# Redesigning a minibinder against dephospho-CoA kinase

The target was dephospho-CoA kinase from Mucispirillum.

Target sequence: MRNIGMTGGISSGKNQVAEIFNQLGFYTIDSDVSCRKVMEKGEPAYEKIVSFFGKDILDENGSILRKKLGEIVFSNKEKLKKLESIVHPAIMQYEKKERSKIYGKNDKAVVVTHAALIIENGSCNQYDALIVVTCSYDIQIARVMQRDNISEEKAKNIISHQMPNVERLKYADFIIDNSSNLDDLYKEVKRIHNLITQINYGEKHN

Starting binder: SNEELRKDFKLALKQIRIIFGEDTDDPSLKKIRNDMLDLLASYMKKADEYEEDEDEVMEKLFEEFEEILKKN

Structure prediction before any mutation:
Amino acid sequence: MRNIGMTGGISSGKNQVAEIFNQLGFYTIDSDVSCRKVMEKGEPAYEKIVSFFGKDILDENGSILRKKLGEIVFSNKEKLKKLESIVHPAIMQYEKKERSKIYGKNDKAVVVTHAALIIENGSCNQYDALIVVTCSYDIQIARVMQRDNISEEKAKNIISHQMPNVERLKYADFIIDNSSNLDDLYKEVKRIHNLITQINYGEKHN
Amino acid sequence: SNEELRKDFKLALKQIRIIFGEDTDDPSLKKIRNDMLDLLASYMKKADEYEEDEDEVMEKLFEEFEEILKKN
């Protein structure tokens, strides 16, 4: 197991788990970072976006003005589809290149790619295993409220647009519970790190 | 069909996250994101109840997105 996907609901703490895996010696790829990278000035996806949507989406420095892009993209279904058709392949290609660089330096590396929509995109089969980061519903609500400075009702509404946690867990090969403190989270992540390492060691010696 | 409408809503959800990011610290972009997500969630809850044509439902959603974007 060397190519691992990791997902979880809003404010489940995927980024904190990824940081702990990195401290323990796994490599991590953040798909939100990948998305920003592929949209940078000079990237092939950037050039396709500007070509299709027009230069009016750019500031004086050539950076994409997210509000202006949103105004165009959310005006009709064909523009939603067009942006997806440009960005999704670019992220996949970028992340494949990043994994190849890691494996080129360490052919025994474990790489954890973390993204919000691995299950929803039907991308689970691209990974050797899937980690699901979860927390209790009450903790998730409180974290969203604090992160975004919004009411409980608005936080519940935002969470409701996501796959329910019980459904997400059906896809998990490993589960990391982030309902408690940082010390408990570290123990959970270390336990999973050790399990993956033991499986990989056993595969070599069998 | 309701199945195609669900696909359209999921596509809209993806593009909100791509354009406005889940981790943005910009208060204006965060407000736009959260208002758009809240609106989309209300549409998704009713996905099996719409009698209107798929394109008619999506056109109404886009008009409401436009209003959110204009405010901010």

All structures and binding effects here are model predictions, and experiments might show something different.

## Variant 1

I19E and M36F came first. The binder's Ile19, in helix 1, nestled among the target's Arg66, Leu69, Gly70, Val73, Phe74 and Leu83, while its Met36, in helix 2, touched the same phenylalanine.

Our model estimated that the pair greatly diminished binding. No reliable pose emerged, but burying a charge in that largely hydrophobic pocket was a plausible cause.

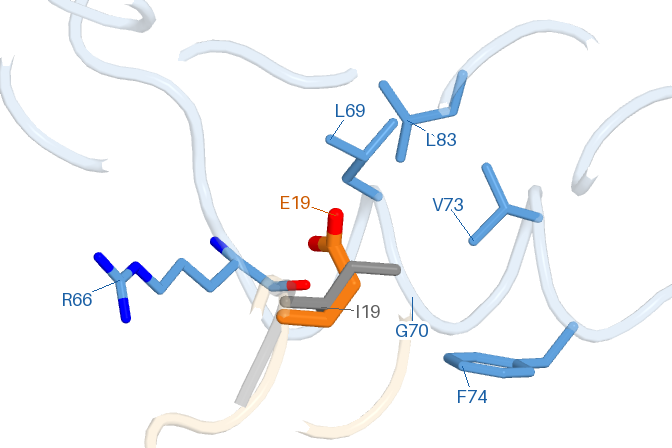
I19E beside the target's Val73, Phe74 and Leu83, with the old side chain gray, the new one orange and target residues blue. Each close-up shows one of several predicted models, with close polar atoms joined by dashes; the text goes by what most predictions agree on, which may be fewer bonds.

## Variant 2

M36F returned with A41Y, replacing a helix 2 alanine that grazed the target's Asn157, Ser160 and His161.

This was probably a worse binder, by the prediction. Phe36 kept the contact with target Phe74, and Tyr41 only brushed target His161, so the added bulk apparently bought little. Since M36F allowed a pose here, I19E became the likelier culprit in variant 1.

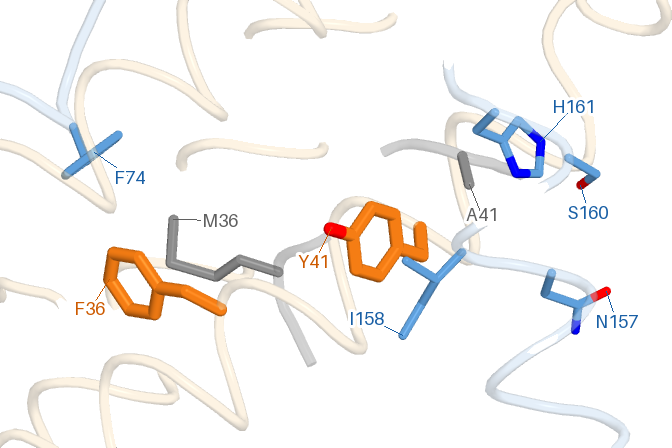
A41Y and M36F with the target's Phe74, Asn157 and His161.

## Variant 3

L11F, D23K, D35E and F62L came together. Leu11 touched the target's Leu80, Lys81 and Glu84, loop residue Asp23 sat near target aspartates, and Asp35 paired with target Lys154. Phe62, in helix 3, covered the target's Phe74 through Lys77 and Leu80.

The binder bearing them was predicted to fall far below the starting design. Phe11 kept its partners, Lys23 made little contact and Glu35 lost the salt bridge. Leu62 reached only target Phe74 and Asn76, suggesting that leucine underfilled the site.

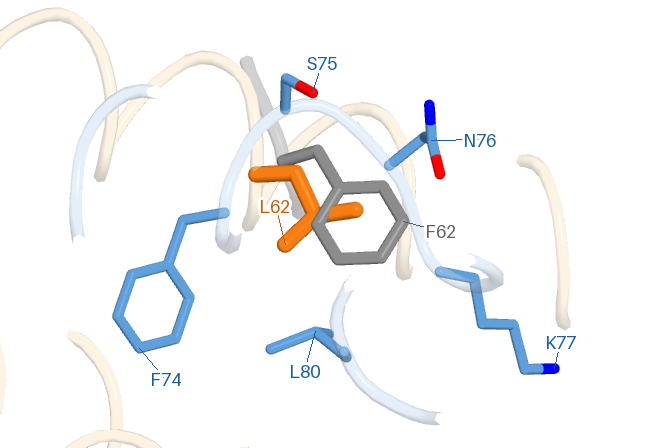
F62L beside the target's Phe74 through Lys77 and Leu80.

## Variant 4

Next were L13M, I16T, E22M and D55L. The binder's Leu13 touched target His161, Ile16 met target Phe74, Glu22 lay near like-charged target Asp32, and Asp55 paired with target Lys77.

Our model estimated that the set weakened binding. Met22 found the target's Met39 and Arg66, but Met13 and Leu55 had no lasting partners and Thr16 made only a glancing contact. Those losses may have outweighed the relief of charge repulsion.

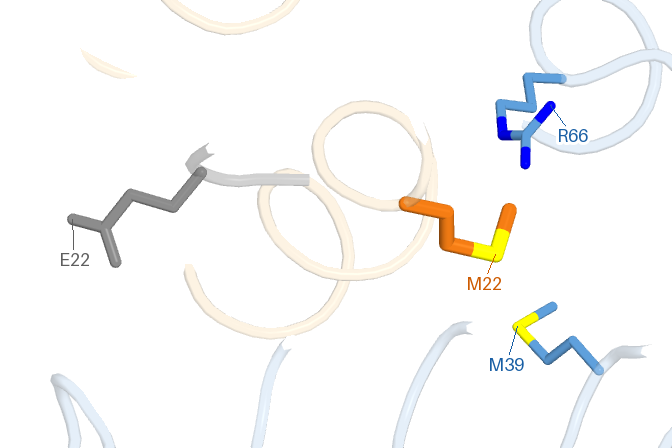
E22M near the target's Met39 and Arg66, with the old binder laid onto the new pose.

## Variant 5

This variant combined L13F, R33L and L69D. Leu13 lay against target His161, and Arg33 paired with target Asp148 near Arg147. The binder's Leu69, in helix 3, touched target Glu71 and hydrogen-bonded through its backbone to target Lys67.

The prediction marked it as probably a much worse binder. Phe13 shifted to target Gln162 and Leu33 lost the salt bridge. Asp69 put negative charge beside the target's Glu71, a likely source of repulsion.

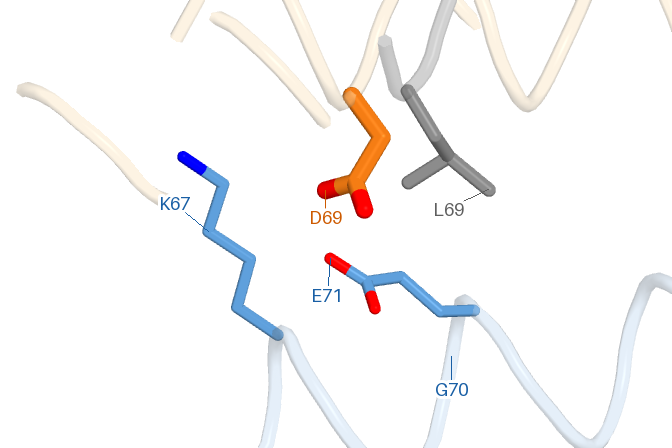
L69D beside the target's Lys67, Gly70 and Glu71.

## Variant 6

L11R, A12W, L37F and F62Y followed. Leu11, Ala12 and Phe62 all bordered target Leu80, the alanine only faintly, while Leu37 rested on the target's Ile158 and His161.

The binder bearing these was predicted to trail the starting design badly. Arg11 paired with target Glu84, but the binder's Lys14 and Gln15 lost their bonds to it. Phe37 kept its partners. Trp12 pressed against the target's Phe74 and Leu80 while Tyr62 lost the latter, hinting at crowding.

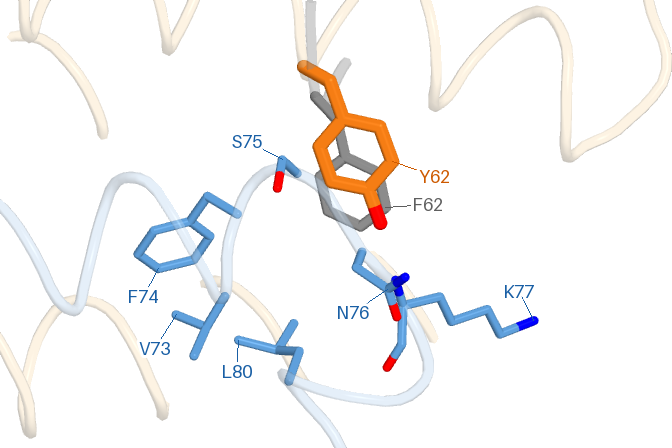
F62Y beside the target's Phe74, Ser75, Lys77 and Leu80.

## Variant 7

L39V and A41G trimmed helix 2. Leu39 had no regular target partner, and Ala41 skimmed the target's Asn157, Ser160 and His161.

Our model estimated that the pair boosted binding, and it became the best design so far. Neither position gained contacts, but the binder's Ser42 now hydrogen-bonded to target Asn157 and its Lys45 touched target Ser160. Smaller side chains may have let the helix settle closer.

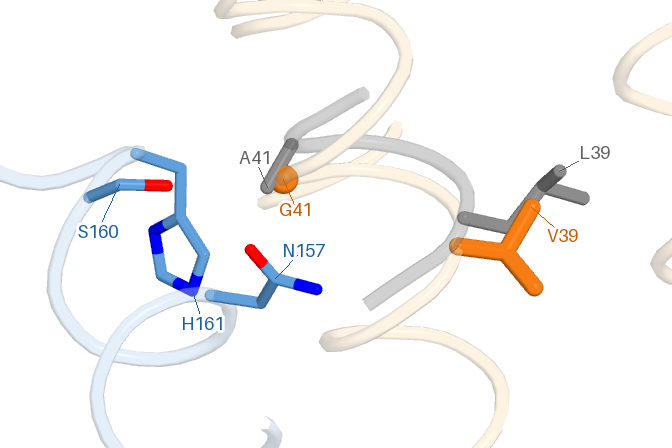
A41G and L39V with the target's Asn157, Ser160 and His161.

## Variant 8

K14T, L29Y and L69W were added to that design. The binder's Lys14 paired with target Glu84 and touched target Leu117 and Asn121. Its Leu29 met target Arg66, and its Leu69 met target Lys67 and Glu71.

The result was probably a worse binder, as modelled. Tyr29 kept its partner, and Trp69 spread onto the target's Gly70 and Phe74. Thr14 retained only a hydrogen bond to target Asn121, so lost contacts there may have contributed.

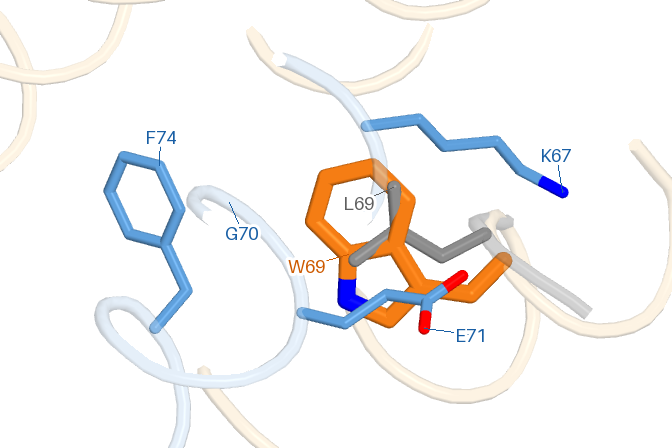
L69W against the target's Lys67, Gly70, Glu71 and Phe74.

## Variant 9

I19Q, D35N and F62H altered the binder's pocket-filling isoleucine, its salt bridge to target Lys154, and its ring beside target Phe74 and Leu80.

The binder bearing them was predicted to greatly underperform the best design so far. Asn35 kept a hydrogen bond, but Gln19 lost the target's Leu69, Gly70 and Val73, and His62 lost target Leu80. Polar side chains likely suited these greasy sites poorly.

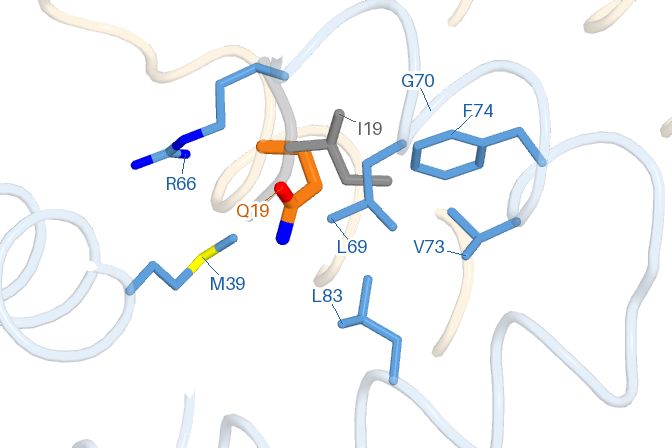
I19Q among the target's Met39, Arg66, Val73, Phe74 and Leu83.

## Variant 10

Next came D8E, F20W, G41D and F65Y. Asp8 paired with target Lys77, Phe20 touched target Arg66, Gly41 lay near target His161, and Phe65 met target Phe74.

Our model estimated that binding fell sharply. Yet Glu8 added a salt bridge to target Lys81, Trp20 extended to target Lys67, Gly70 and Phe74, Asp41 hydrogen-bonded to target His161, and Tyr65 kept its partner. These contacts did not explain the drop.

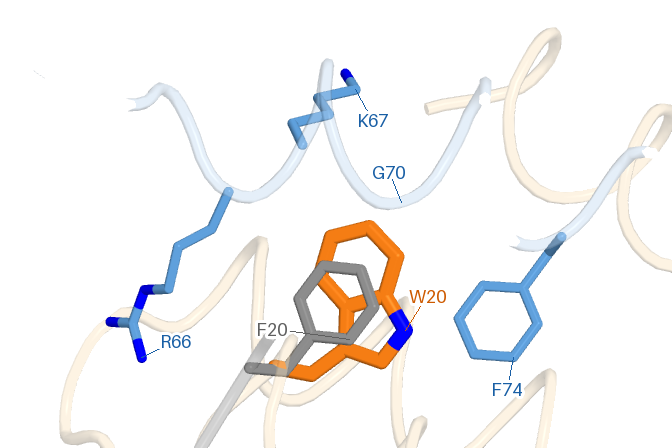
F20W beside the target's Arg66, Lys67, Gly70 and Phe74.

## Variant 11

This variant carried K10N, Q15G and L69F. Lys10 had no stable partner. Gln15 touched the target's Phe74, Leu80 and Leu83 and hydrogen-bonded to its Glu84, while the binder's Leu69 met target Lys67 and Glu71.

Predicted to be a better binder, it became the best design so far. Asn10 grazed target Glu120, and Gly15 gave up most of glutamine's contacts. Phe69 lay across the target's Lys67, Gly70, Glu71 and Phe74. That broader cover may have helped, although tryptophan had reached the same residues in a weaker variant.

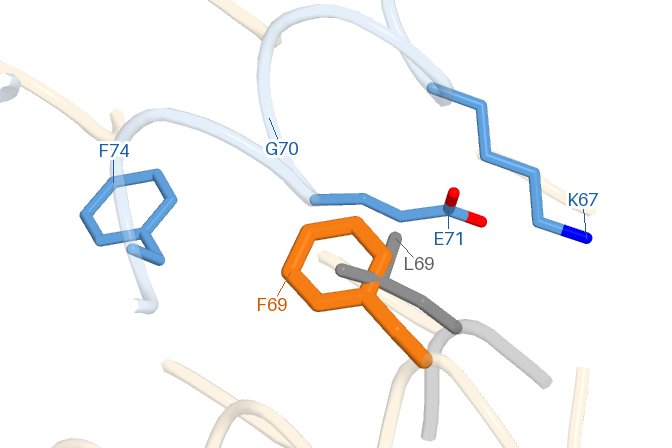
L69F against the target's Lys67, Gly70, Glu71 and Phe74.

## Variant 12

D8M, L13A, R17Y and D23N built on that design. Asp8 paired with target Lys77, and Leu13 touched target Leu117 and His161. Arg17 paired with target Asp32, while Asp23 sat near like-charged target Asp148.

The binder bearing them was predicted to outperform the best design so far, and replaced it. Met8 lay along target Lys77 and Lys81. Ala13 receded as Tyr17 touched target Leu117 and hydrogen-bonded to target His161. Asn23 hydrogen-bonded to the target's Asn15 and Asp32, plausibly because a neutral amide suited this acidic region.

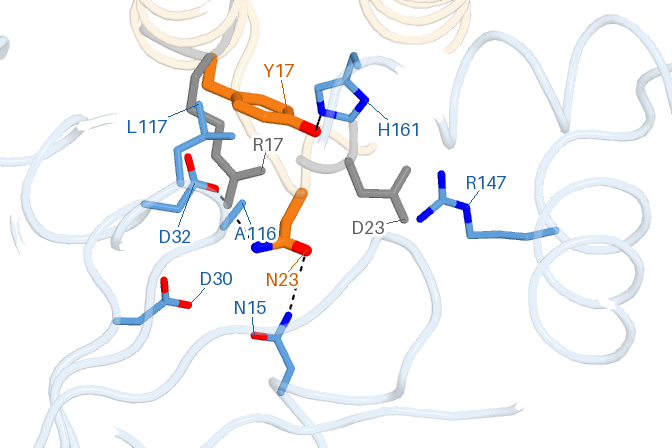
R17Y and D23N with the target's Asn15, Asp32, Leu117 and His161.

## Variant 13

F20K and L37V were tried on the updated binder. Phe20 leaned on the target's Arg66 and Lys67, and Leu37 on its Ile158 and His161.

Our model estimated that the pair strongly diminished binding. Lys20 held no lasting contact, perhaps repelled by those positive residues. Val37 only brushed target Ile158 and seemed too short to reach the histidine.

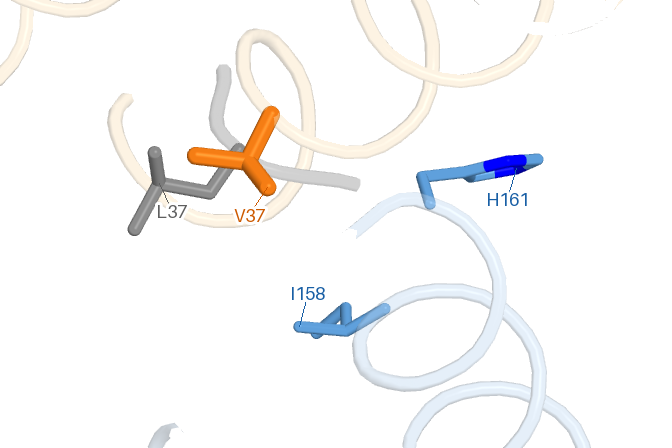
L37V beside the target's Ile158 and His161.

## Variant 14

L11Q, L37N, D55N and F69Y came next. The leucines touched target Leu80 and Ile158 respectively, Asp55 paired with target Lys77, and Phe69 reached target Phe74.

The prediction pointed to a worse binder. Every new side chain made a hydrogen bond, but Gln11 lost target Leu80, Tyr69 lost target Phe74, and Asn55 gave up the salt bridge. Exposed hydrogen bonds, which compete with water, probably repaid little of that.

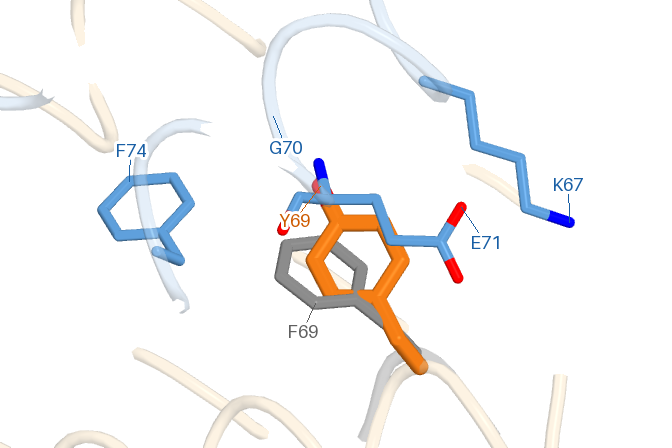
F69Y beside the target's Lys67, Gly70, Glu71 and Phe74.

## Variant 15

This variant combined K14S, N34D, D38S and S42I. The binder's Lys14 bonded to target Glu84 and His88, Asn34 to target Asp148, and Asp38 to target Asn157, which Ser42 also grazed.

The binder bearing them was predicted to match the best design so far, which stayed in place. Ser14 hydrogen-bonded to target Glu84, and Ile42 took over contact with target Asn157 from Ser38. Asp34 paired with target Arg147 but sat near like-charged Asp148, so gains and losses may have cancelled.

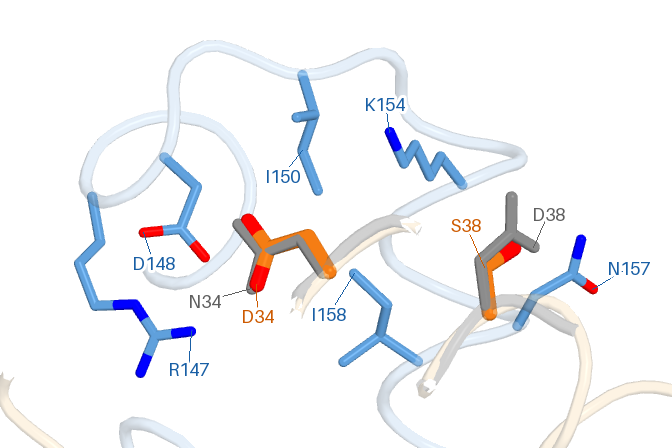
N34D and D38S with the target's Arg147, Asp148, Lys154 and Asn157.

## Variant 16

A13Y, G15F and I19W enlarged helix 1 side chains. Ala13 and Gly15 only skimmed the target, near its His161 and Leu80 respectively, while Ile19 filled the pocket by target Val73.

Our model estimated that they reduced binding. Tyr13 met target Gln162, Phe15 reached target Leu83 and Val87, and Trp19 gained target Met39 but lost Val73. The bulk may have displaced the helix, since the binder's Asn10 also lost target Glu120.

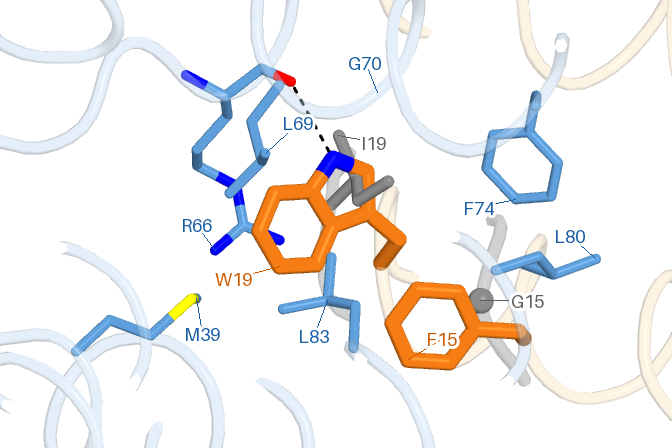
I19W and G15F among the target's Met39, Phe74, Leu80 and Leu83.

## Variant 17

F20I, G21F, L29I and D38A followed. Phe20 and Leu29 both touched target Arg66, loop residue Gly21 grazed target Asp32, and Asp38 hydrogen-bonded to target Asn157.

This was probably a worse binder, according to the model. Phe21 settled against target Asp32, but Ala38 lost the hydrogen bond and neither isoleucine held a target contact. Losing the cover over the target's Arg66 may have been costly.

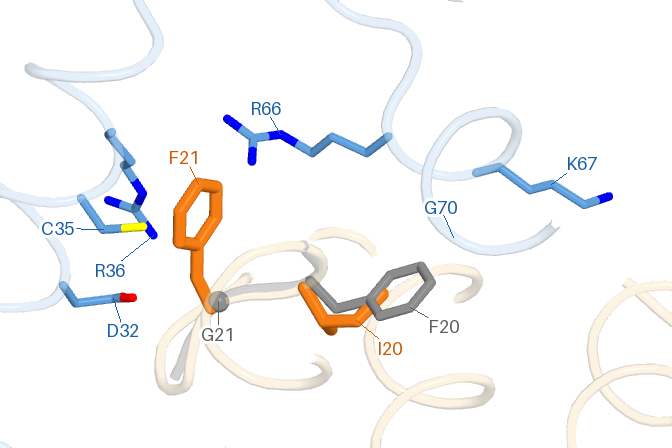
F20I and G21F with the target's Asp32, Arg66 and Lys67.

## Variant 18

N10W, G15D and D35E were combined. Asn10 hydrogen-bonded to the backbone of target Glu120, Gly15 skimmed target Phe74 and Leu80, and Asp35 paired with target Lys154.

The binder bearing them was predicted to perform like the best design so far, and was not kept. Trp10 touched the target's Glu120 and Met163, and Asp15 met its Phe74 and Leu80. These gains perhaps offset Asp15's closeness to like-charged target Glu84 and the salt bridge that Glu35 lost.

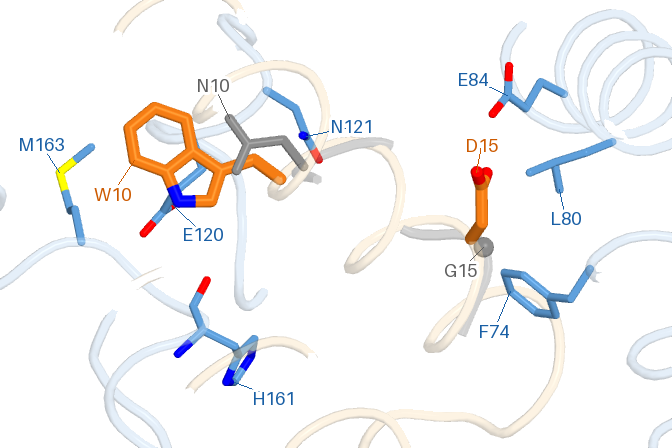
N10W and G15D with the target's Phe74, Leu80, Glu84, Glu120 and Met163.

## The final design

Variant 12 was the overall best, carrying the replacements from variants 7, 11 and 12. It had a confidently modelled interface and was predicted to bind far better than the start.

Final binder: SNEELRKMFNLAAKGIYIIFGENTDDPSLKKIRNDMLDVLGSYMKKADEYEEDEDEVMEKLFEEFEEIFKKN

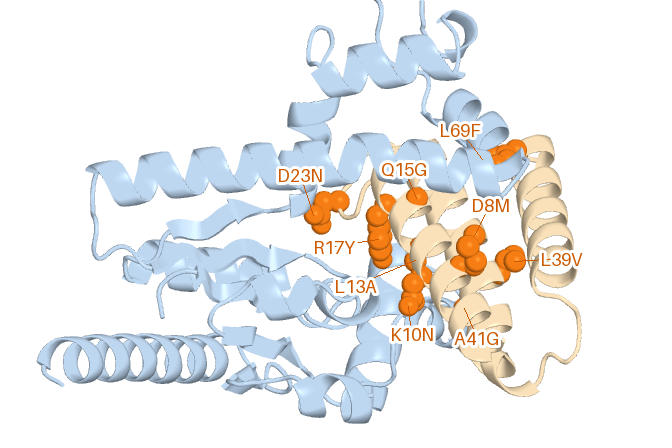
The final complex, with the target pale blue, the binder pale orange and side chains changed from the start as orange spheres.

## What this target wants

Replacements always came in groups, so single-position preferences remain inferences. The predictions favored a hydrophobic cluster around the target's Phe74, built from the binder's Ile16, Ile19, Met36, Phe62, Phe65 and Phe69. Every variant that changed Ile19 or Phe62 fared worse. The same held for the binder's Phe20, against target Arg66 and Lys67, its Leu11, against target Leu80, and its Leu37, against target Ile158 and His161.

Around that core, the predictions favored small residues at binder positions 13 and 41, tyrosine at 17, neutral asparagine at 23, and acidic residues facing target Lys77 from positions 54 and 55. Glycine worked at 15, while binder positions 10, 14, 34, 35, 38 and 42 tolerated some change.

They disfavored charged or polar groups at the core hydrophobic sites, lysine facing the target's Arg66 and Lys67, and several bulky additions at once along helix 1, even when those made new contacts.